The starting design was an antibody Fv directed at a CPBP family intramembrane metalloprotease from Paenibacillus. All structures and binding outcomes reported here were model outputs, not measurements.

Target sequence: MSISSHFLDPPSVHKTQTPIMIVYAVLFSPIFEELICRKLILNQLNKHTNNNISITISALVFSVLHFDLTGFLGYVFLGIVWGYYYKKSNSIFVPILSHFLFNYFIILTQSVKG

Starting design: VH: EVQLVESGGGLVQPGGSLRLSCAASGFTFDDYGMSWVRQAPGKGLEWVSVIYTDGDTKYADSVKGRFTISRHNSKNTLYLQMNSLRAEDTAVYYCARKDIIDGVWGQGTTVTVSS VL: DIVMTQSPSFLSASVGDRVTITCRASQGIGKLLAWYQQKPGKAPKLLIYAASSLQSGVPSRFSGSGSGTEFTLTISSLQPEDFATYYCQQDAFGGEPTFGQGTKLEIK

The predicted pose of the binder on its target:
């Protein structure tokens, strides 16, 4: 989701962070992003073609929705990884948890650097 | 080579049951939705049922409640359980892979429903 | 469901003729249309996918065109092995696949 990229990427993290905004970025943003990109988009594509094409297109959509050309390839990579494990596990919770932990780690590294 | 081979067709009386099988080879079966399409003698093609990779299924109105599609991914096999068969179910039944880019069909198995 | 209507239902032609078959969808399907060839006693064979893309191993005399609601299959120079029944099929998002009623191509 574009909101999570502006919030979770080091250059896009907004200074006025409240506890509620941090909870949203770390917990709820991964939930919404994975539900849209994997459960909704990837699954619809997979009704008409194979897993690999469906994962790739879903990852491209995930990347485009972050509105960040400098991070484009990084988001595509993450989208492919989360799409692959979504299909391998047949569980939306696997990519949601992985996405949550990734965002949590990003927030931690920003806090340590100060 | 991608191949689909149907089996289990035959002659059955009205009200009877029959189970069709489709053995898949040459591709990753788990990655694709699979469908059944039938063709009555001298008639056109009619979609019957589909099962997707997440296990979701759909049926044509003409077969709802009577036919059940299923798949066994470790055996690379698609099934169609046909119950309460009617004369209008007489057709060649084709197994097909759901892929808009490379749709692959089997050779078909014939089901005849007759007294 | 999306109704696919083919015309003509029957077509009689000679070897070497240019043949055109039309398929019309009851609502827009973009380019999500396939053309199949079926010979008696055989399974349908995919000729054209995505309205205009030629399947591997299909002779270049076959071509497809169209988008939205109107599509055509053209055989530029008919060969003896092309006498068959042709079906269009849609598999657009949000619906179940449907087929045209078929066009039987016979020797004149």
């Amino acid at each position: 989701m574009s909101i999570s990229s502006h919030f979770l990427d080091p250059p896009s993290v907004h200074k006025t962070q409240t506890p509620i905004m941090i909870v949203y970025a770390v917990l709820f943003s991964p939930i919404f992003e994975e539900l849209i990109c994997r459960k909704l988009i990837l699954n619809q594509l997979n009704k008409h073609t194979n897993n690999n094409i469906s994962i790739t297109i879903s990852a491209l959509v995930f990347s485009v929705l972050h509105f960040d050309l400098t991070g484009f390839l990084g988001y595509v990579f993450l989208g492919i990884v989360w799409g692959y494990y979504y299909k391998k596990s047949n569980s939306i919770f696997v990519p949601i948890l992985s996405h949550f932990l990734f965002n949590y780690f990003i927030i931690l590294t920003q806090s340590v650097k100060g | 080579e991608v191949q689909l081979v149907e089996s289990g067709g035959g002659l059955v009386q009205p009200g009877g049951s029959l189970r069709l099988s489709c053995a898949a080879s040459g591709f990753t079966f788990d990655d694709y939705g699979m469908s059944w399409v039938r063709q009555a003698p001298g008639k056109g093609l009619e979609w019957v049922s589909v099962i997707y990779t997440d296990g979701d299924t759909k049926y044509a109105d003409s077969v709802k409640g009577r036919f059940t599609i299923s798949r066994h991914n470790s055996k690379n096999t698609l099934y169609l359980q046909m119950n309460s068969l009617r004369a209008e179910d007489t057709a060649v039944y084709y197994c097909a892979r759901k892929d808009i880019i490379d749709g692959v069909w089997g050779q078909g198995t014939t089901v005849t429903v007759s007294s | 469901d999306i109704v696919m209507t083919q015309s003509p239902s029957f077509l009689s032609a000679s070897v070497g003729d240019r043949v055109t078959i039309t398929c019309r969808a009851s609502q827009g399907i973009g380019k999500l249309l396939a053309w199949y060839q079926q010979k008696p006693g055989k399974a349908p064979k995919l000729l054209i996918y995505a309205a205009s893309s030629l399947q591997s191993g299909v002779p270049s005399r076959f071509s497809g065109s169209g988008s939205g609601t109107e599509f055509t299959l053209t055989i530029s120079s008919l060969q003896p092995e092309d006498f068959a029944t042709y079906y269009c099929q849609q598999d657009a998002f949000g619906g179940e696949p449907t087929f045209g009623q078929g066009t039987k191509l016979e020797i004149k």

Numbering is sequential along each chain. H: and L: mark the binder's heavy and light chains, and unprefixed residues belong to the target.

The Fv sat across a short target loop and its flanking helices. In CDR-H1, H:Asp31 and H:Tyr32 engaged Asn51 and Asn50. In CDR-H2, H:Thr53 hydrogen-bonded to Asn46 and Lys87, while H:Tyr52 lay against Lys47, close to the like charge of H:Lys58. In CDR-H3, H:Asp99 hydrogen-bonded to Thr49 and H:Ile100 to the His48 backbone. L:Phe93 of CDR-L3 rested against His48.

Each candidate was built on and compared with the baseline, the best design up to that point. Mutations were carried forward only where stated.

## Candidate 1

H:Thr53Gly removed the side chain of the residue that hydrogen-bonded to Asn46 and Lys87. This variant was predicted to bind worse. It could not be placed reliably, and the lost hydroxyl and added loop flexibility were both plausible causes.

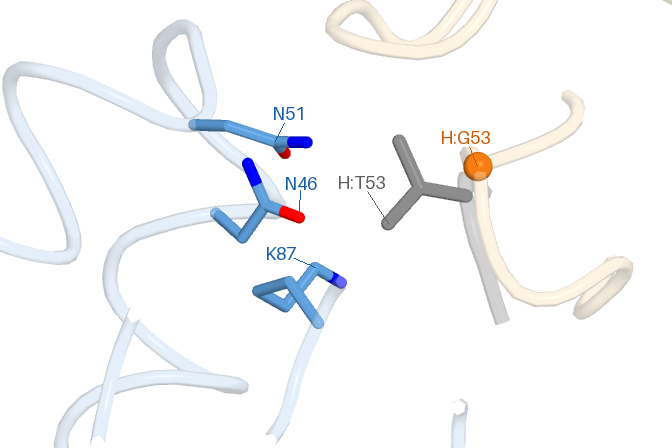
H:Thr53Gly near Asn46, Asn51 and Lys87, with the old side chain gray, the new one orange and target residues blue. The close-ups each come from a single predicted structure, whose polar contacts are dashed; the description keeps to bonds found in a majority of the models.

## Candidate 2

H:Lys98Gln neutralized a residue that grazed Lys47, His48 and Thr49. The binder bearing it performed like the baseline in the prediction. Its placement was uncertain, but the result suggested that this charge mattered little.

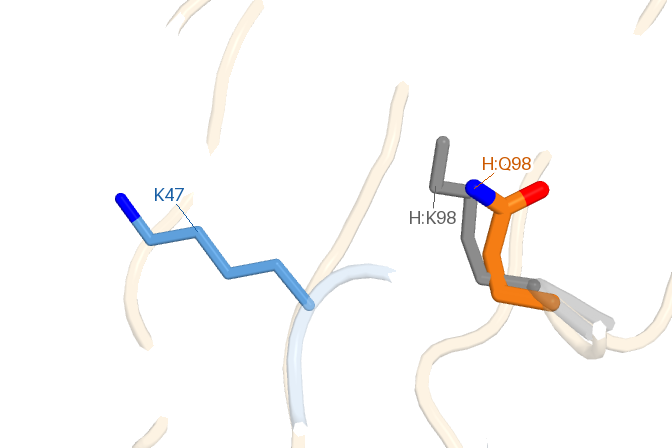
H:Lys98Gln near Lys47.

## Candidate 3

H:Ile100His altered the residue whose backbone bonded to that of His48. The mutation was predicted to disfavor binding. No dependable pose emerged; isoleucine may have helped hold the loop in shape for that bond.

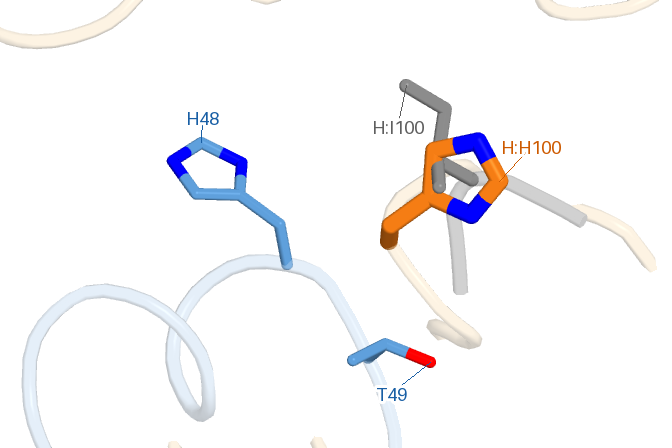
H:Ile100His laid onto the earlier design's pose, with His48 and Thr49.

## Candidate 4

H:Asp31Glu lengthened a residue that lay against Asn51 and hydrogen-bonded to it through backbone and side chain. Predicted binding was weaker, and the pose was unresolved. Since the charge was preserved, side-chain geometry was the likelier cause.

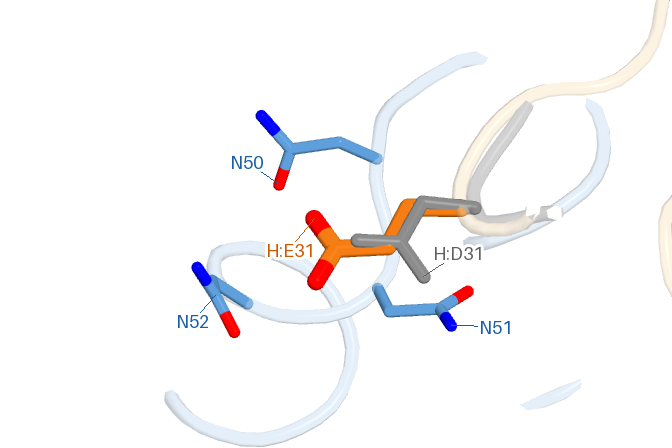
H:Asp31Glu beside Asn50, Asn51 and Asn52.

## Candidate 5

H:Asp54Thr + H:Lys98Asp + L:Phe93Gln changed two peripheral residues, one near Asn43 and Asn90 and one near Lys47 to Thr49, and the ring against His48. This binder underperformed the baseline in the model and had no reliable pose. Losing the ring may have contributed, although its effect was not isolated.

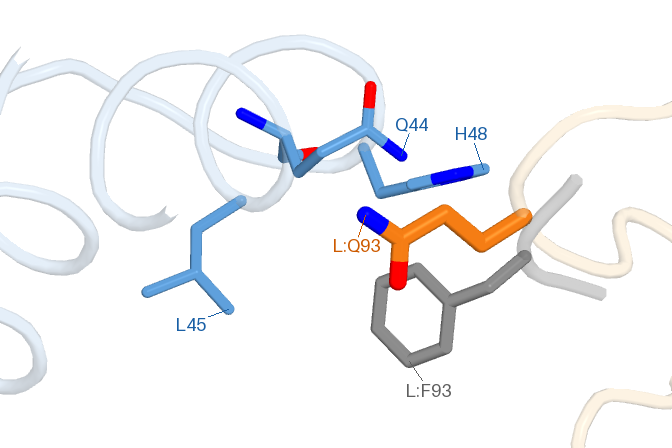
L:Phe93Gln laid onto the earlier design's pose, with Gln44, Leu45 and His48.

## Candidate 6

H:Asp31Tyr + H:Tyr52Ile + H:Asp99Arg replaced the partners of Asn51, Lys47 and Thr49, respectively. The combination was predicted to disfavor binding. With the pose uncertain and several established contacts altered at once, no single mutation could be blamed.

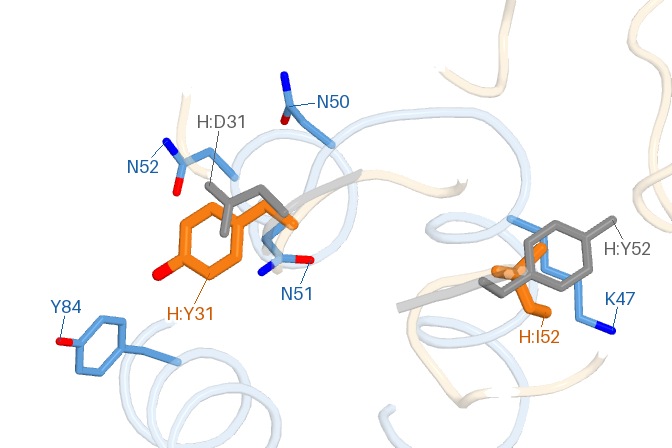
H:Asp31Tyr + H:Tyr52Ile laid onto the earlier design's pose, with Lys47, Asn50, Asn51, Asn52 and Tyr84.

## Candidate 7

L:Asp91Ser shortened a CDR-L3 residue in marginal contact with His48. The variant was predicted to bind about as well as the baseline. The serine formed a backbone hydrogen bond to His48, H:Asp99 gained a bond to Asn50, and H:Ile101 settled against Ile53. These added contacts brought no evident benefit.

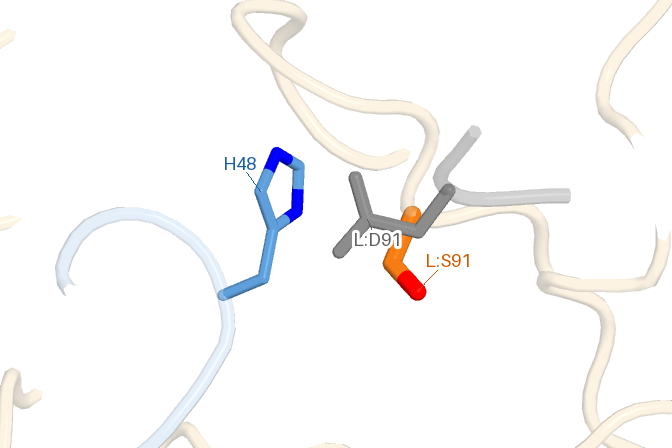
L:Asp91Ser beside His48.

## Candidate 8

L:Gly94Phe put an aromatic ring at a CDR-L3 position with no persistent target contact. The binder bearing it outperformed the baseline in the prediction and became the new baseline. The ring lay against Gln44, and neighboring L:Phe93 gained backbone hydrogen bonds to Gln44 and His48. Replacing glycine probably both added contact surface and steadied the loop.

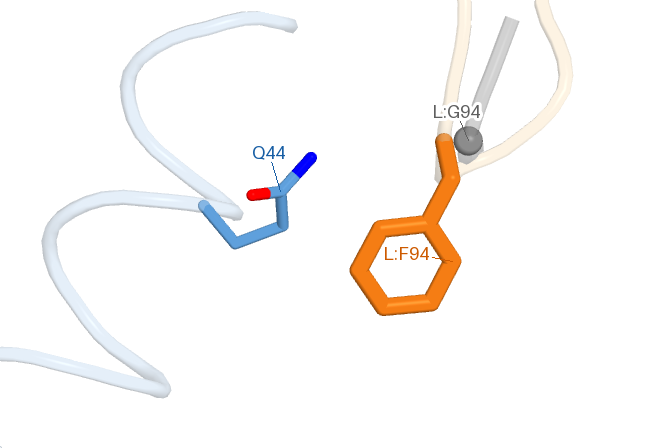
L:Gly94Phe beside Gln44.

## Candidate 9

L:Phe93Glu replaced a residue that now touched Gln44, Leu45 and His48, with backbone bonds to Gln44 and His48. The mutation disfavored binding in the model, and the pose was poorly defined. A carboxylate was probably ill suited to a partly nonpolar patch that included Leu45.

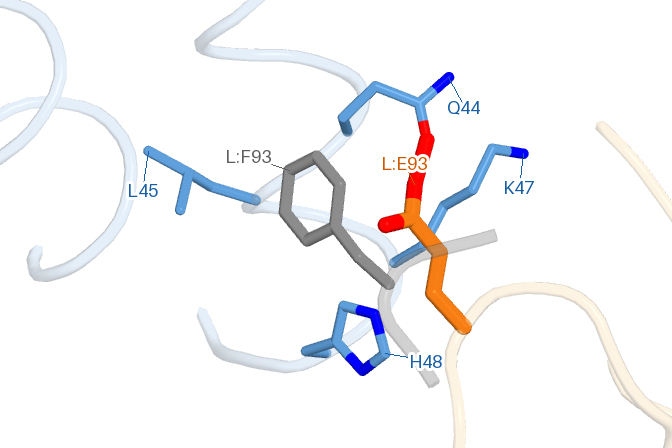
L:Phe93Glu with Gln44, Leu45, Lys47 and His48.

## Candidate 10

H:Asp30Val + H:Asp31Val + L:Ala92Arg changed Asn51's main partner, H:Asp31, and two residues that only brushed Asn51 and His48. Predicted binding was far weaker, with no trustworthy pose. Branched, nonpolar valines may have suited the asparagine-rich surface poorly, but the bulky arginine could also have been responsible.

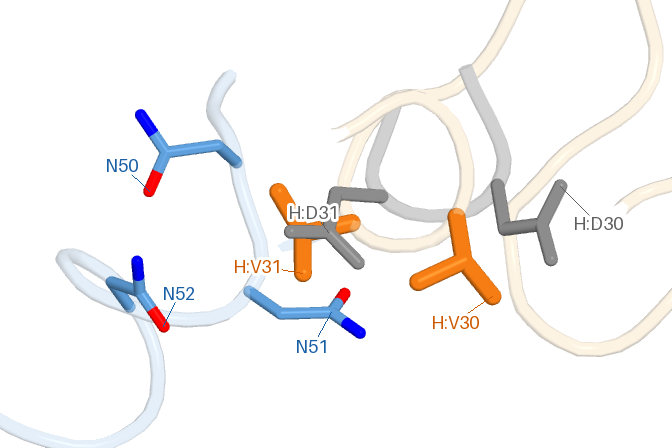
H:Asp30Val + H:Asp31Val near Asn50, Asn51 and Asn52.

## Candidate 11

H:Tyr52Ser + H:Ile100Thr + L:Asp91Glu altered the ring against Lys47 and two residues that hydrogen-bonded to His48 in this baseline. This binder fell far below the baseline in the prediction and could not be positioned reliably. The smaller heavy-chain residues may have lost packing, though the effects were not separated.

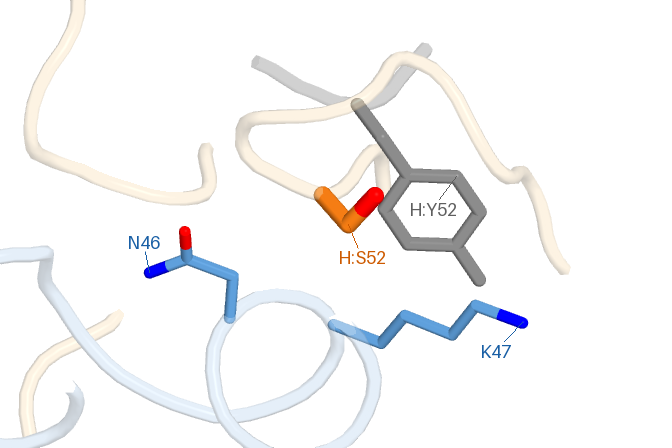
H:Tyr52Ser near Asn46 and Lys47.

## Candidate 12

H:Tyr32His replaced the tyrosine that lay against Asn50 and hydrogen-bonded to it. The mutation was predicted to disfavor binding strongly. The pose was unresolved; the smaller ring probably could not supply the same reach and surface.

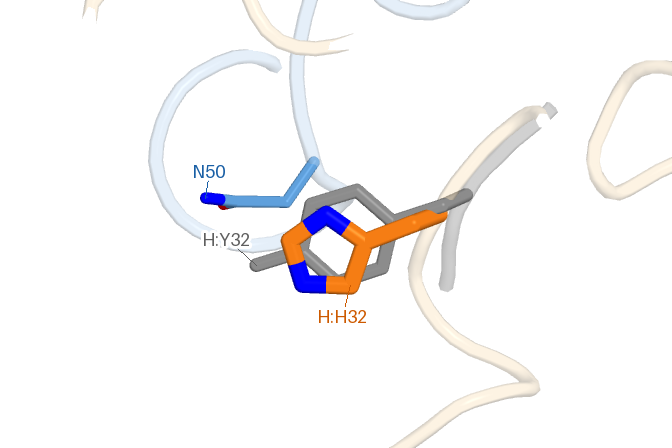
H:Tyr32His beside Asn50.

## Candidate 13

H:Tyr32Arg put a long, charged side chain in place of the same Asn50 partner. This variant was also predicted to bind far worse, again without a dependable pose. Both replacements could form hydrogen bonds, which suggested that the shape of the phenol ring mattered.

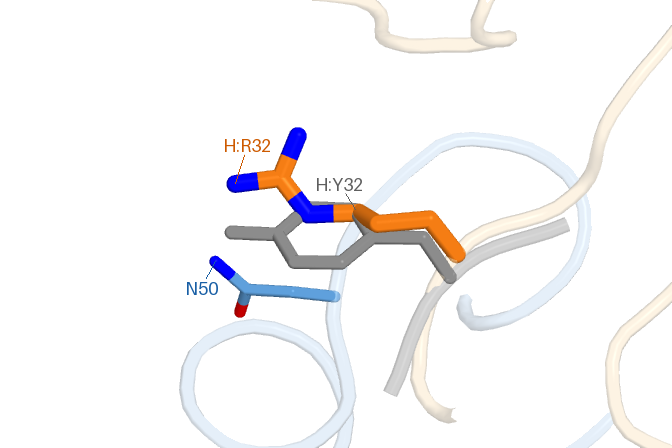
H:Tyr32Arg beside Asn50.

## Candidate 14

L:Phe93Tyr added a hydroxyl to the ring against Gln44, Leu45 and His48. The binder bearing it underperformed the baseline in the model. The tyrosine only skimmed Gln44 and His48, and the backbone bonds and Leu45 contact were gone. The patch apparently accommodated neither polar replacements nor a slightly longer ring.

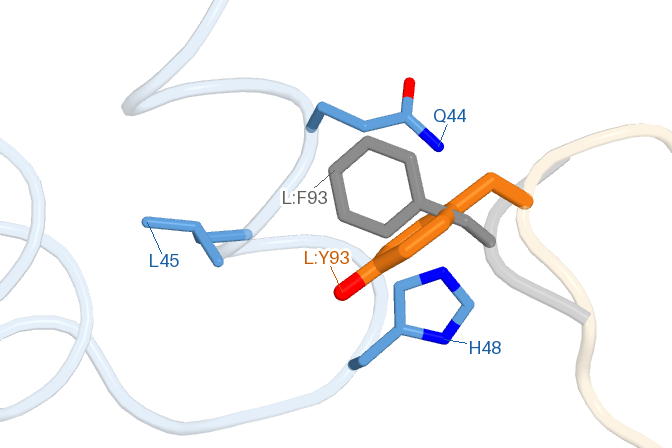
L:Phe93Tyr with Gln44, Leu45 and His48.

## Candidate 15

H:Asp30Asn neutralized a residue at the fringe of Asn51. Its predicted influence on binding was neutral. The asparagine stayed just as peripheral, so the charge seemed dispensable.

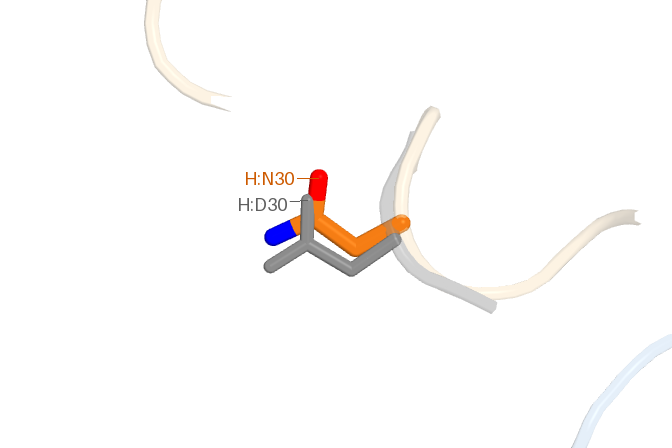
H:Asp30Asn, with no target residue close enough to be drawn.

## Candidate 16

H:Asp31His + L:Lys31Ser + L:Asp91Glu changed the partner of Asn51, a CDR-L1 residue without lasting target contact, and a hydrogen-bond partner of His48. The variant was predicted to bind better and became the baseline.

H:His31 kept the backbone bond and close contact with Asn51 but lost the side-chain bond, which was evidently not essential. L:Ser31 remained out of contact. L:Glu91 kept the bond to His48 and also lay against it, plausibly through its longer reach. No mutation could be credited alone, particularly as L:Asp91Glu had also been part of candidate 11.

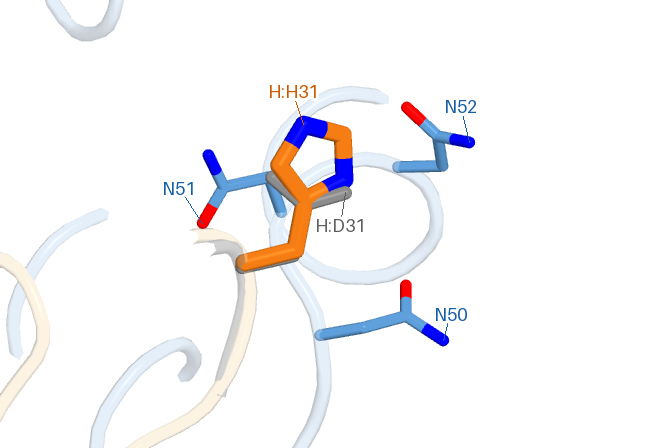
H:Asp31His beside Asn50, Asn51 and Asn52.

## Candidate 17

H:Ile101Phe enlarged a CDR-H3 residue that only grazed Ile53. The binder bearing it outperformed the baseline in the prediction, and the mutation was kept. The ring rested against Thr49 and Ile53, probably covering nonpolar surface that isoleucine had left exposed.

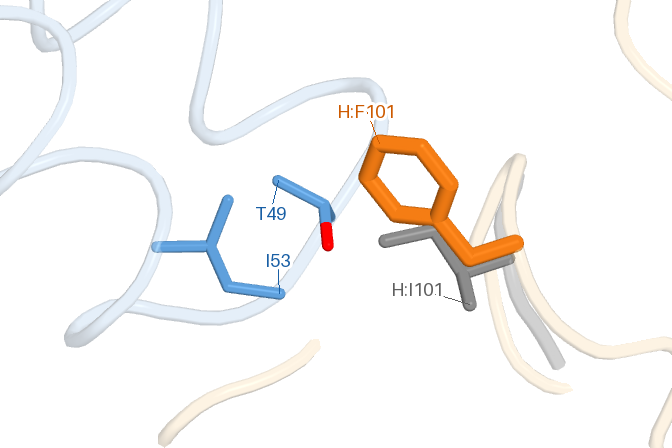
H:Ile101Phe with Thr49 and Ile53.

## Final design and target preferences

The best design carried H:Asp31His + H:Ile101Phe + L:Lys31Ser + L:Asp91Glu + L:Gly94Phe. It was predicted to bind far better than the starting design, with moderate confidence in the modelled interface.

Final design: VH: EVQLVESGGGLVQPGGSLRLSCAASGFTFDHYGMSWVRQAPGKGLEWVSVIYTDGDTKYADSVKGRFTISRHNSKNTLYLQMNSLRAEDTAVYYCARKDIFDGVWGQGTTVTVSS VL: DIVMTQSPSFLSASVGDRVTITCRASQGIGSLLAWYQQKPGKAPKLLIYAASSLQSGVPSRFSGSGSGTEFTLTISSLQPEDFATYYCQQEAFFGEPTFGQGTKLEIK

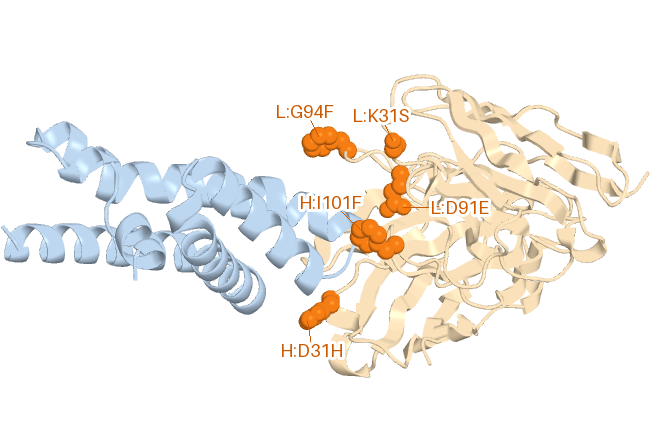
The final complex, with the target pale blue, the binder pale orange and side chains that differ from the start as orange spheres.

The predictions favored a polar core bordered by aromatic rings. In the core, they favored tyrosine at H:32 for Asn50, threonine at H:53 for Asn46 and Lys87, and isoleucine at H:100, whose backbone bonded to His48. At the borders, they favored phenylalanine at L:93 against Gln44, Leu45 and His48, at L:94 against Gln44, and at H:101 against Thr49 and Ile53. The phenylalanines at L:94 and H:101 each improved predicted binding from a position that had made little or no contact.

Support was less direct for H:His31 at Asn51, L:Glu91 at His48, H:Tyr52 at Lys47 and H:Asp99 at Thr49, which were introduced or replaced only in combinations. Neutral amides at H:30 and H:98 made little difference. The predictions argued against replacing H:Tyr32, H:Thr53 or H:Ile100 with the residues tried, against glutamate at H:31, and against polar groups at L:93, even a single added hydroxyl.